User: The target is a PPOX class F420-dependent oxidoreductase from Anaerolineales bacterium, and the binder is a nanobody. What are the two sequences, and where do the judgments come from?

Advisor: Residues are numbered sequentially along each chain.

Target sequence: MVTLTDLGNEQFISLETFRKNGQGVKTPVWVVGEGDKVYVWTQRESWKVKRIRNNSQVRLAKSDQRGNTSGEWVSAQAHVLDTPEERAKMRQRLTQKYGLMARLFLLMGRLRGNSDGQVVIEISAE

Starting nanobody, the first parent sequence: QVQLQESGGGLVQAGGSLRLSCAASGRIDSRYALAWFRQTPGKEREFVAAISWSGDTTLYADSVKGRLTISRGNAKNTVSLQMNVLKPDDTAVYYCAALRITDDFMIAYWGQGTQVTVSS

Here is the predicted structure of the unmutated complex.
């Protein structure tokens, strides 16, 4: 049985968020586990954030970068953290897990003038 | 997939110059940035320089700024690294990379590498 903590150790997961009509939308994302929770970095104005603000129920599964999933799906609760302090914490999490790739990823975002347009999705057990 | 082929490596005297080139093929488009990394035996790959798809934005490691220049090549899907005032510390295998960047992650596709050796 796959747990949320197990998925926090994967390189990629597929994050499923739900439209108002209940239809799920799956997106491959980097993920960082910390404690009993997992964290995702994304854009504030993305559809996944809008869906989470409307419906905090999400599902996660192990994935590759193309969204091909394997193993069990885990149901969870998500909410959006949108403060400078939470973004700073998440940059540290990403850098610790993904190293140079995270540092470059974050820097490329800043150079395109979009460093304040991101949010953190915190995901916890139901 | 994305495939990358480097060229232009070789042996050069300290203070000299080299120009590296890299050709990218496969499914590559504006979602990618092109980059150079380098690696010496026993160490992790080190970022050298990156350039946006359009060529408008560049980024350099502090250790190479002012001496190395990344640019888009004349041929489609190419990138070059002009290396000036080379030092023995610049000796390494140089890797071309294509960096796919999304809202949620980044991944790299790597070339085979080309050896640069700077003799004192």
């Amino acid at each position: 049985m796959v747990t949320l903590t197990d998925l926090g150790n994967e390189q990629f997961i597929s994050l499923e968020t739900f439209r108002k009509n209940g239809q799920g939308v799956k997106t491959p994302v980097w993920v960082v586990g910390e404690g009993d929770k997992v964290y995702v970095w994304t854009q504030r104005e993305s559809w996944k954030v809008k869906r989470i603000r409307n419906n905090s129920q999400v599902r996660l599964a192990k994935s590759d970068q193309r969204g091909n999933t394997s193993g069990e799906w885990v149901s969870a609760q998500a909410h959006v953290l949108d403060t400078p302090e939470e973004r700073a914490k998440m940059r540290q999490r990403l850098t610790q897990k993904y190293g140079l790739m995270a540092r470059l990823f974050l820097l490329m975002g800043r150079l395109r003038g979009n460093s304040d347009g991101q949010v953190v999705i915190e995901i916890s057990a139901e | 997939q994305v495939q990358l082929q480097e060229s232009g490596g070789g042996l050069v005297q300290a203070g000299g110059s080299l120009r590296l080139s890299c050709a990218a093929s496969g499914r590559i488009d504006s979602r990618y940035a092109l980059a150079w990394f380098r690696q010496t035996p026993g160490k992790e790959r080190e970022f050298v320089a990156a350039i946006s798809w359009s060529g408008d934005t560049t980024l350099y490691a502090d250790s190479v700024k002012g001496r190395l220049t990344i640019s888009r090549g004349n041929a489609k899907n190419t990138v070059s690294l002009q290396m000036n005032v080379l030092k023995p510390d610049d000796t390494a295998v140089y890797y071309c990379a294509a960096l796919r960047i999304t809202d949620d992650f980044m991944i790299a596709y790597w070339g085979q590498g080309t050896q640069v050796t700077v003799s004192s």

All structures and effects here are computed: each effect reflects how a structure prediction model scores the interface, and no experiment has confirmed any of them.

User: Take the binder's T57, in CDR2. What happens with T to L at position 57?

Advisor: The substitution is predicted to be harmless, with no real change in either direction, so the parent sequence stays as it was. In the model, T57 packs against the target's L111, and L57 packs against that same residue and no other. The larger, greasier side chain probably adds little because it finds no new partner.

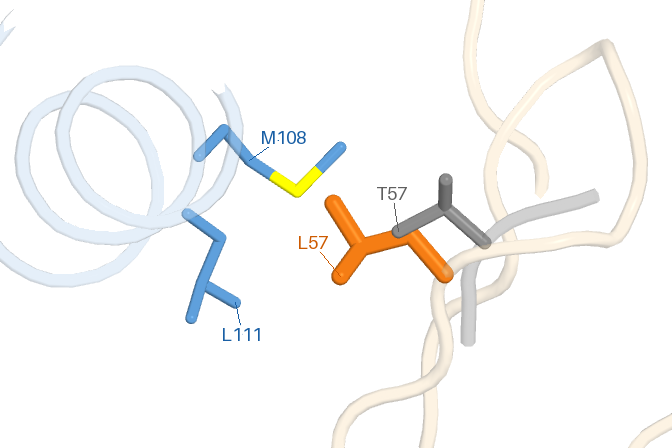
Close-up of T to L at position 57, with the old side chain in gray, the new one in orange and the target's M108 and L111 in blue. Throughout, dashed lines are the polar contacts of just the one model drawn; only those that persist from model to model count as bonds in the text.

User: Next is the binder's F105, in CDR3. How does F to I at position 105 fare?

Advisor: It is predicted to be harmful, and the parent sequence is kept. The binder's F105 sits among the target's F12, P28, W30 and Q65. I105 still touches all four and adds V29, so a loss of neighbors can't be the explanation. A likelier one is the loss of the aromatic ring, which suits a site containing F12 and W30. Elsewhere, D104 loses a backbone-to-backbone hydrogen bond with the target's W30.

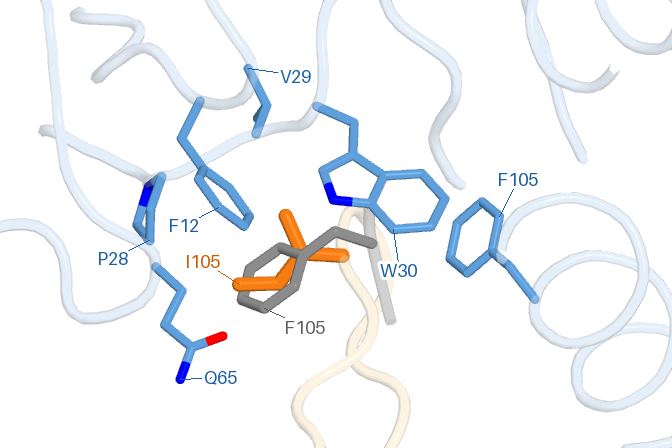
Close-up of F to I at position 105, with the target's F12, P28, V29, W30, Q65 and F105.

User: Back to CDR2: what about T to I at position 57?

Advisor: This candidate is predicted to be very helpful, and it becomes the new parent sequence. T57 touched only the target's L111, whereas I57 packs against L107, M108 and L111. The gain plausibly comes from a greasy side chain covering more of a greasy helix. Leucine is just as greasy but was modelled against L111 alone, so the contacts made seem to matter more than oiliness by itself. There are changes in CDR3 too: the backbone of A108 gains a hydrogen bond to the target's Q65, while D104 loses its backbone bond with W30.

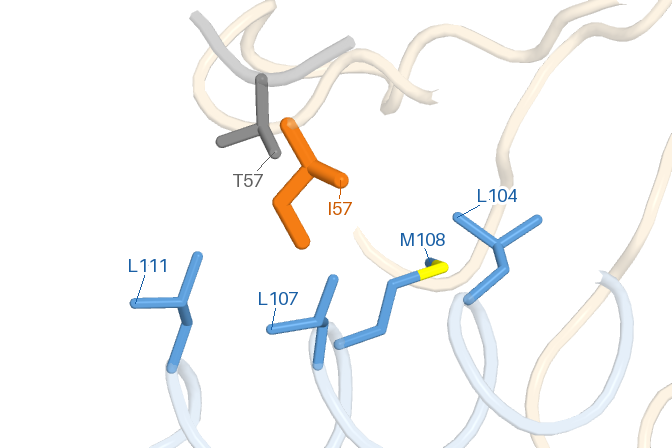
Close-up of T to I at position 57, the old binder laid onto the new pose, with the target's L104, L107, M108 and L111.

User: Right beside it in CDR2 is the binder's D56. What does D to F at position 56 do?

Advisor: It is predicted to be helpful, a plain gain though not a large one, and the parent sequence now carries both F56 and I57. The contacts don't really account for it. D56 only grazes the target's L111, and so does F56. Swapping a charge for a greasy ring near a leucine may be favorable, but that is a guess. Further off, the binder's I101 gains packing against R112, and its F105 loses V29.

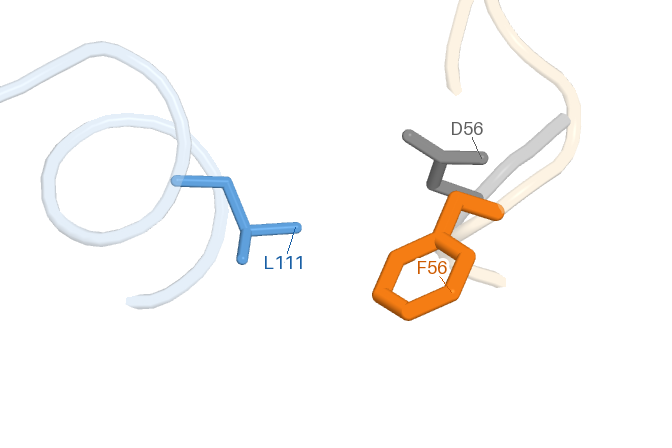
Close-up of D to F at position 56, with the target's L111.

User: Suppose position 105 in CDR3 turns polar. What is the effect of F to Q at position 105?

Advisor: The prediction is harmful, so F105 remains in the parent sequence. Q105 still packs against the target's F12, W30 and Q65, and its side chain forms hydrogen bonds to the backbone of P28 and Q65. D104 also regains its backbone bond with W30. Those polar gains apparently don't repay the loss of a large aromatic side chain, a reading that also fits the isoleucine candidate.

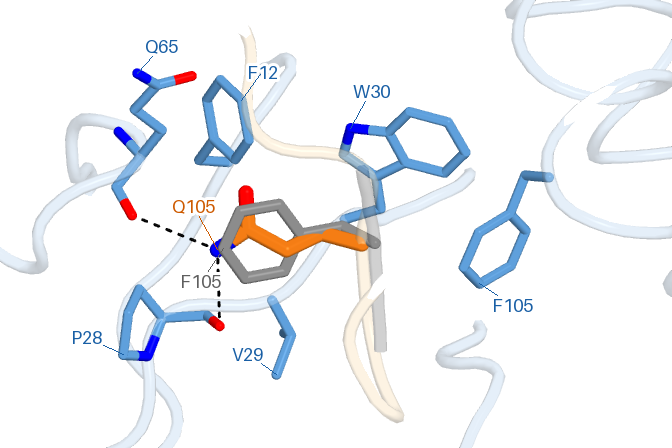
Close-up of F to Q at position 105, with the target's F12, P28, V29, W30, Q65 and F105.

User: The binder's D103, also in CDR3, is charged. What about D to L at position 103?

Advisor: That one is predicted to be harmful, and D103 stays. D103 packs against the target's Q43. L103 does the same, and its backbone adds a hydrogen bond to Q43, so the local contacts look no poorer. Losing the negative charge may be the cost, since the target has basic residues in the wider interface, but no salt bridge is modelled for D103 and the reason remains open.

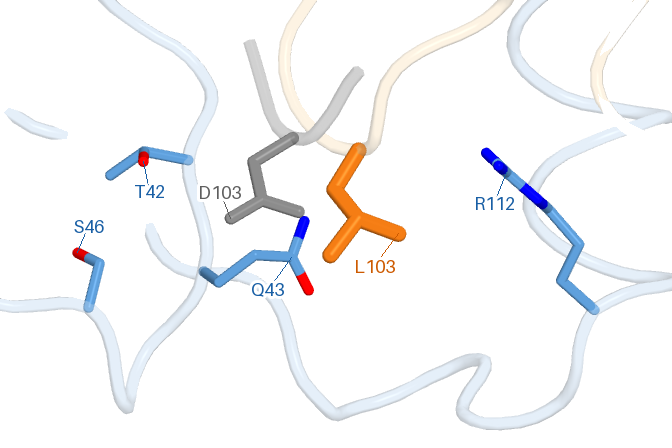
Close-up of D to L at position 103, with the target's T42, Q43, S46 and R112.

User: The binder's M106 lies further along CDR3. How does M to E at position 106 turn out?

Advisor: It is predicted to be very harmful, and the parent sequence keeps M106. The methionine is surrounded by the target's W30, M101, L104 and F105, all of them greasy. For E106 the model does not settle on a reliable placement, so its contacts can't be compared. The likely problem is a negative charge pushed into a greasy pocket that offers it no partner.

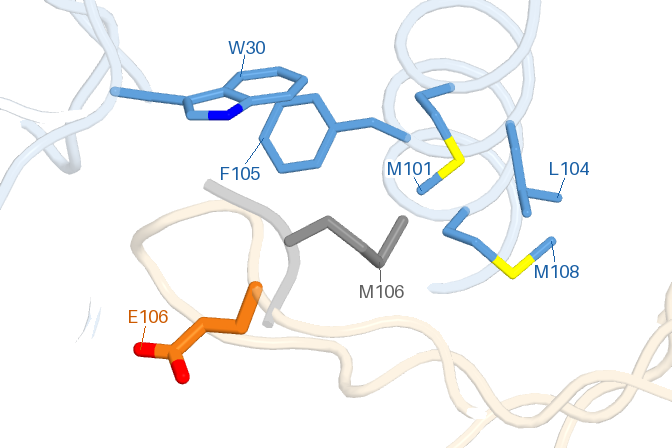
Close-up of M to E at position 106, with the target's W30, M101, L104, F105 and M108.

User: Now CDR1, where the binder has Y32. What does Y to F at position 32 change?

Advisor: Next to nothing: it is predicted to be harmless, and the parent sequence is unchanged. The two side chains differ by a single hydroxyl group, and both make only marginal contact with the target's M108. The hydroxyl probably does no important work here.

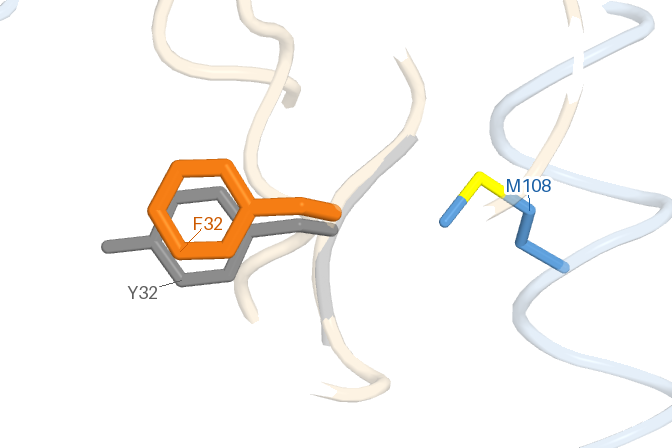
Close-up of Y to F at position 32, with the target's M108.

User: The binder's L59 is in CDR2. What if it becomes positively charged, L to R at position 59?

Advisor: The substitution is predicted to be very harmful, and L59 is retained. In the parent sequence, L59 packs against the target's L100, R103 and L104. R59 loses all three, touches L111 instead, and the whole binder shifts in the model. A positive charge is likely a poor fit for a spot lined by leucines and an arginine. The shifted pose does gain a salt bridge between the binder's E44 and the target's R103, but this evidently doesn't compensate.

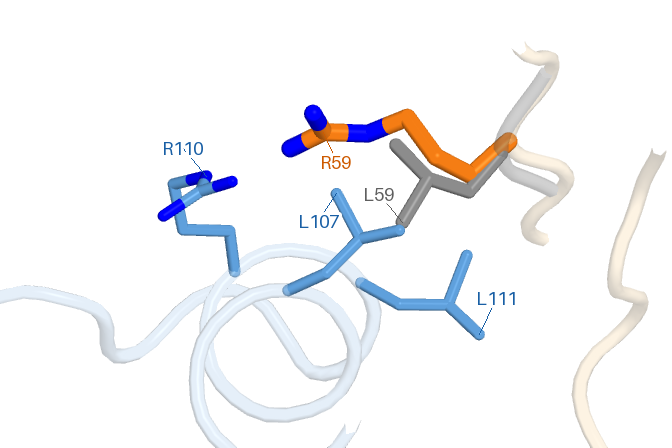
Close-up of L to R at position 59, the old binder laid onto the new pose, with the target's L107, R110 and L111.

User: Return to position 103 in CDR3, this time with an aromatic. How does D to Y at position 103 do?

Advisor: It is predicted to be harmful, so D103 stays again. Y103 keeps the packing against the target's Q43 and adds N114, so the larger side chain has more contact, not less. As with leucine, the negative charge is gone, and that could be the shared cause. Neighbors move as well: D104 loses its packing against V29, and I101 trades its packing against R112 for a backbone hydrogen bond to the same residue.

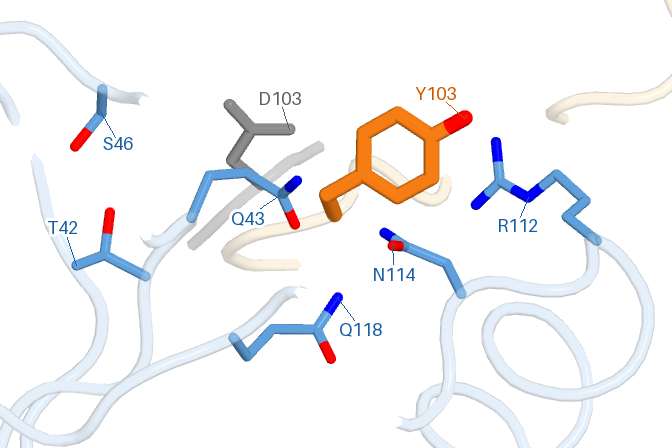
Close-up of D to Y at position 103, with the target's T42, Q43, S46, R112, N114 and Q118.

User: The binder's A108 is small and near the end of CDR3. What about A to M at position 108?

Advisor: This is predicted to be very harmful, and the parent sequence keeps A108. The alanine's backbone forms a hydrogen bond to the target's Q65. With M108 in the binder, that bond is gone, the new side chain packs against the target's M101, and the binding pose shifts. There is probably too little room for a long side chain here. I57 also loses its packing against L107.

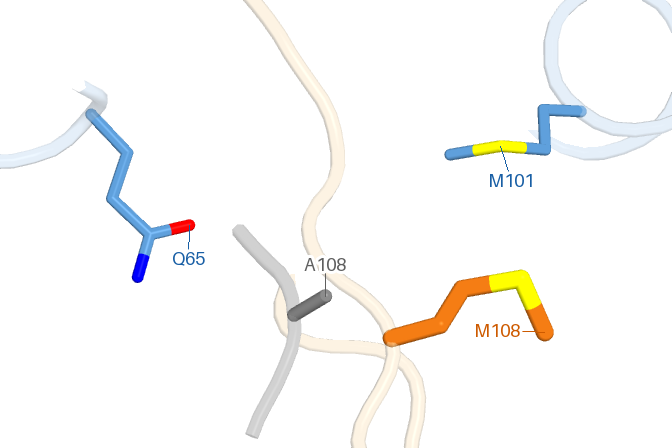
Close-up of A to M at position 108, with the target's Q65 and M101.

User: Position 105 once more, with a smaller greasy residue: what does F to V do there?

Advisor: The model predicts it to be harmful, and F105 is kept. V105 packs against the target's F12, V29 and W30, but gives up P28 and Q65. Valine is smaller than phenylalanine and has no ring, which fits the pattern seen with isoleucine and glutamine.

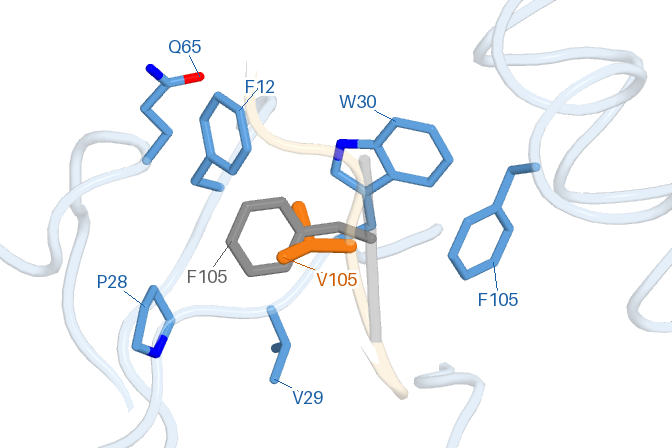
Close-up of F to V at position 105, with the target's F12, P28, V29, W30, Q65 and F105.

User: In CDR1, the binder's R31 is next to Y32. What about R to S at position 31?

Advisor: It is predicted to be harmful, and R31 remains in the parent sequence. The contacts don't explain why. R31 only grazes the target's M108 and R112, and S31 still grazes M108. Moving a positive charge away from R112 might even have been expected to help, so this result is best left without a cause.

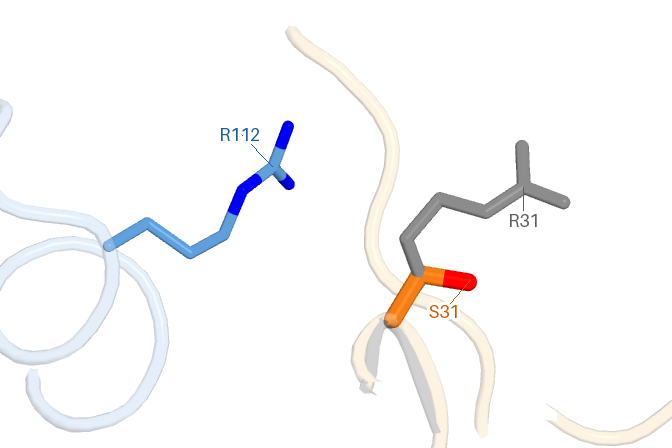
Close-up of R to S at position 31, with the target's R112.

User: The binder's D104 is the other acidic residue in CDR3. How does D to T at position 104 fare?

Advisor: The outcome is predicted to be very harmful, and D104 stays. D104 forms a salt bridge with the target's K48, a hydrogen bond to T42 and packing against V29. T104 still packs against V29 and adds W41, but both polar links disappear. Threonine has no charge to offer K48, which is the likeliest reason for the drop.

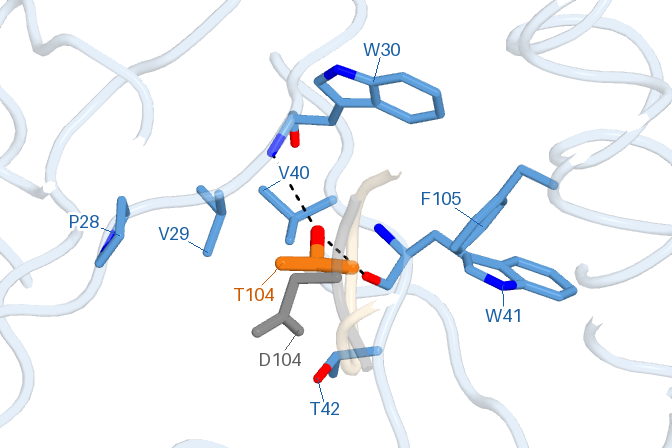
Close-up of D to T at position 104, with the target's P28, V29, W30, V40, W41, T42 and F105.

User: Position 57 now holds isoleucine. What if it is trimmed slightly, I to V at position 57?

Advisor: That is predicted to be very harmful, so I57 is kept. I57 packs against the target's L107, M108 and L111, while V57 reaches only L111. Valine is shorter by one carbon, and the lost reach probably matters.

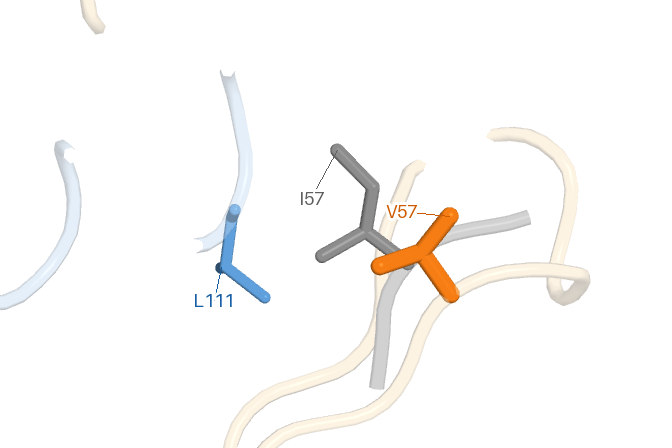
Close-up of I to V at position 57, the old binder laid onto the new pose, with the target's L111.

User: Which design comes out on top, and what does this target want from a binder?

Advisor: The best design is the parent sequence carrying F56 and I57, predicted to be far better than the starting nanobody.

Final design: QVQLQESGGGLVQAGGSLRLSCAASGRIDSRYALAWFRQTPGKEREFVAAISWSGFITLYADSVKGRLTISRGNAKNTVSLQMNVLKPDDTAVYYCAALRITDDFMIAYWGQGTQVTVSS

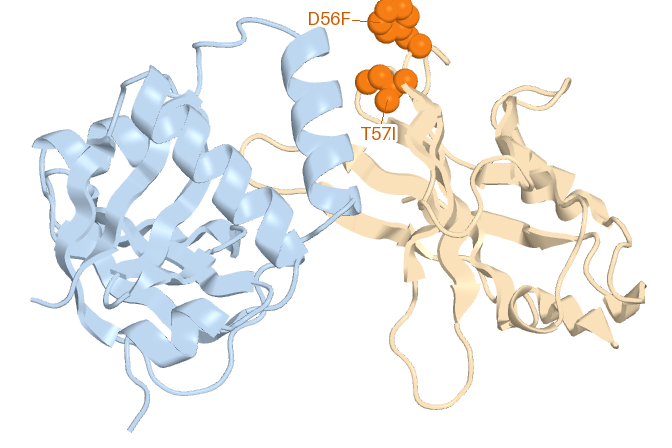
The whole final complex, with the target in pale blue, the binder in pale orange and the side chains that differ from the start, F56 and I57, as orange spheres.

The predictions favor a greasy binder surface against the target's helical patch of L100, M101, L104, L107, M108 and L111, flanked by a few specific polar links.

In CDR2, position 57 favors isoleucine: leucine did no better than the original threonine, and valine was much worse than isoleucine. Position 59 favors leucine over arginine, and position 56 favors phenylalanine over aspartate, for reasons that remain unclear.

In CDR3, position 105 favors phenylalanine, since isoleucine, valine and glutamine all fell short. Position 106 calls for a greasy side chain such as methionine, not a negative charge. Position 104 favors aspartate, which pairs with the target's K48, and position 108 favors a small alanine over methionine. Aspartate is also preferred at 103 over leucine and tyrosine, though the cause is uncertain.

In CDR1, position 32 accepts tyrosine or phenylalanine, while R31 is best kept, without a known reason. F37, F47, L99 and I101 also touch the greasy patch, but no substitution tested them, so their importance is only suggested by the contacts.

What to avoid, on these predictions, is charge placed among the target's greasy residues, bulk at position 108, and the loss of the aspartate facing K48. Extra contacts alone are a weak guide: several candidates gained some and still scored worse.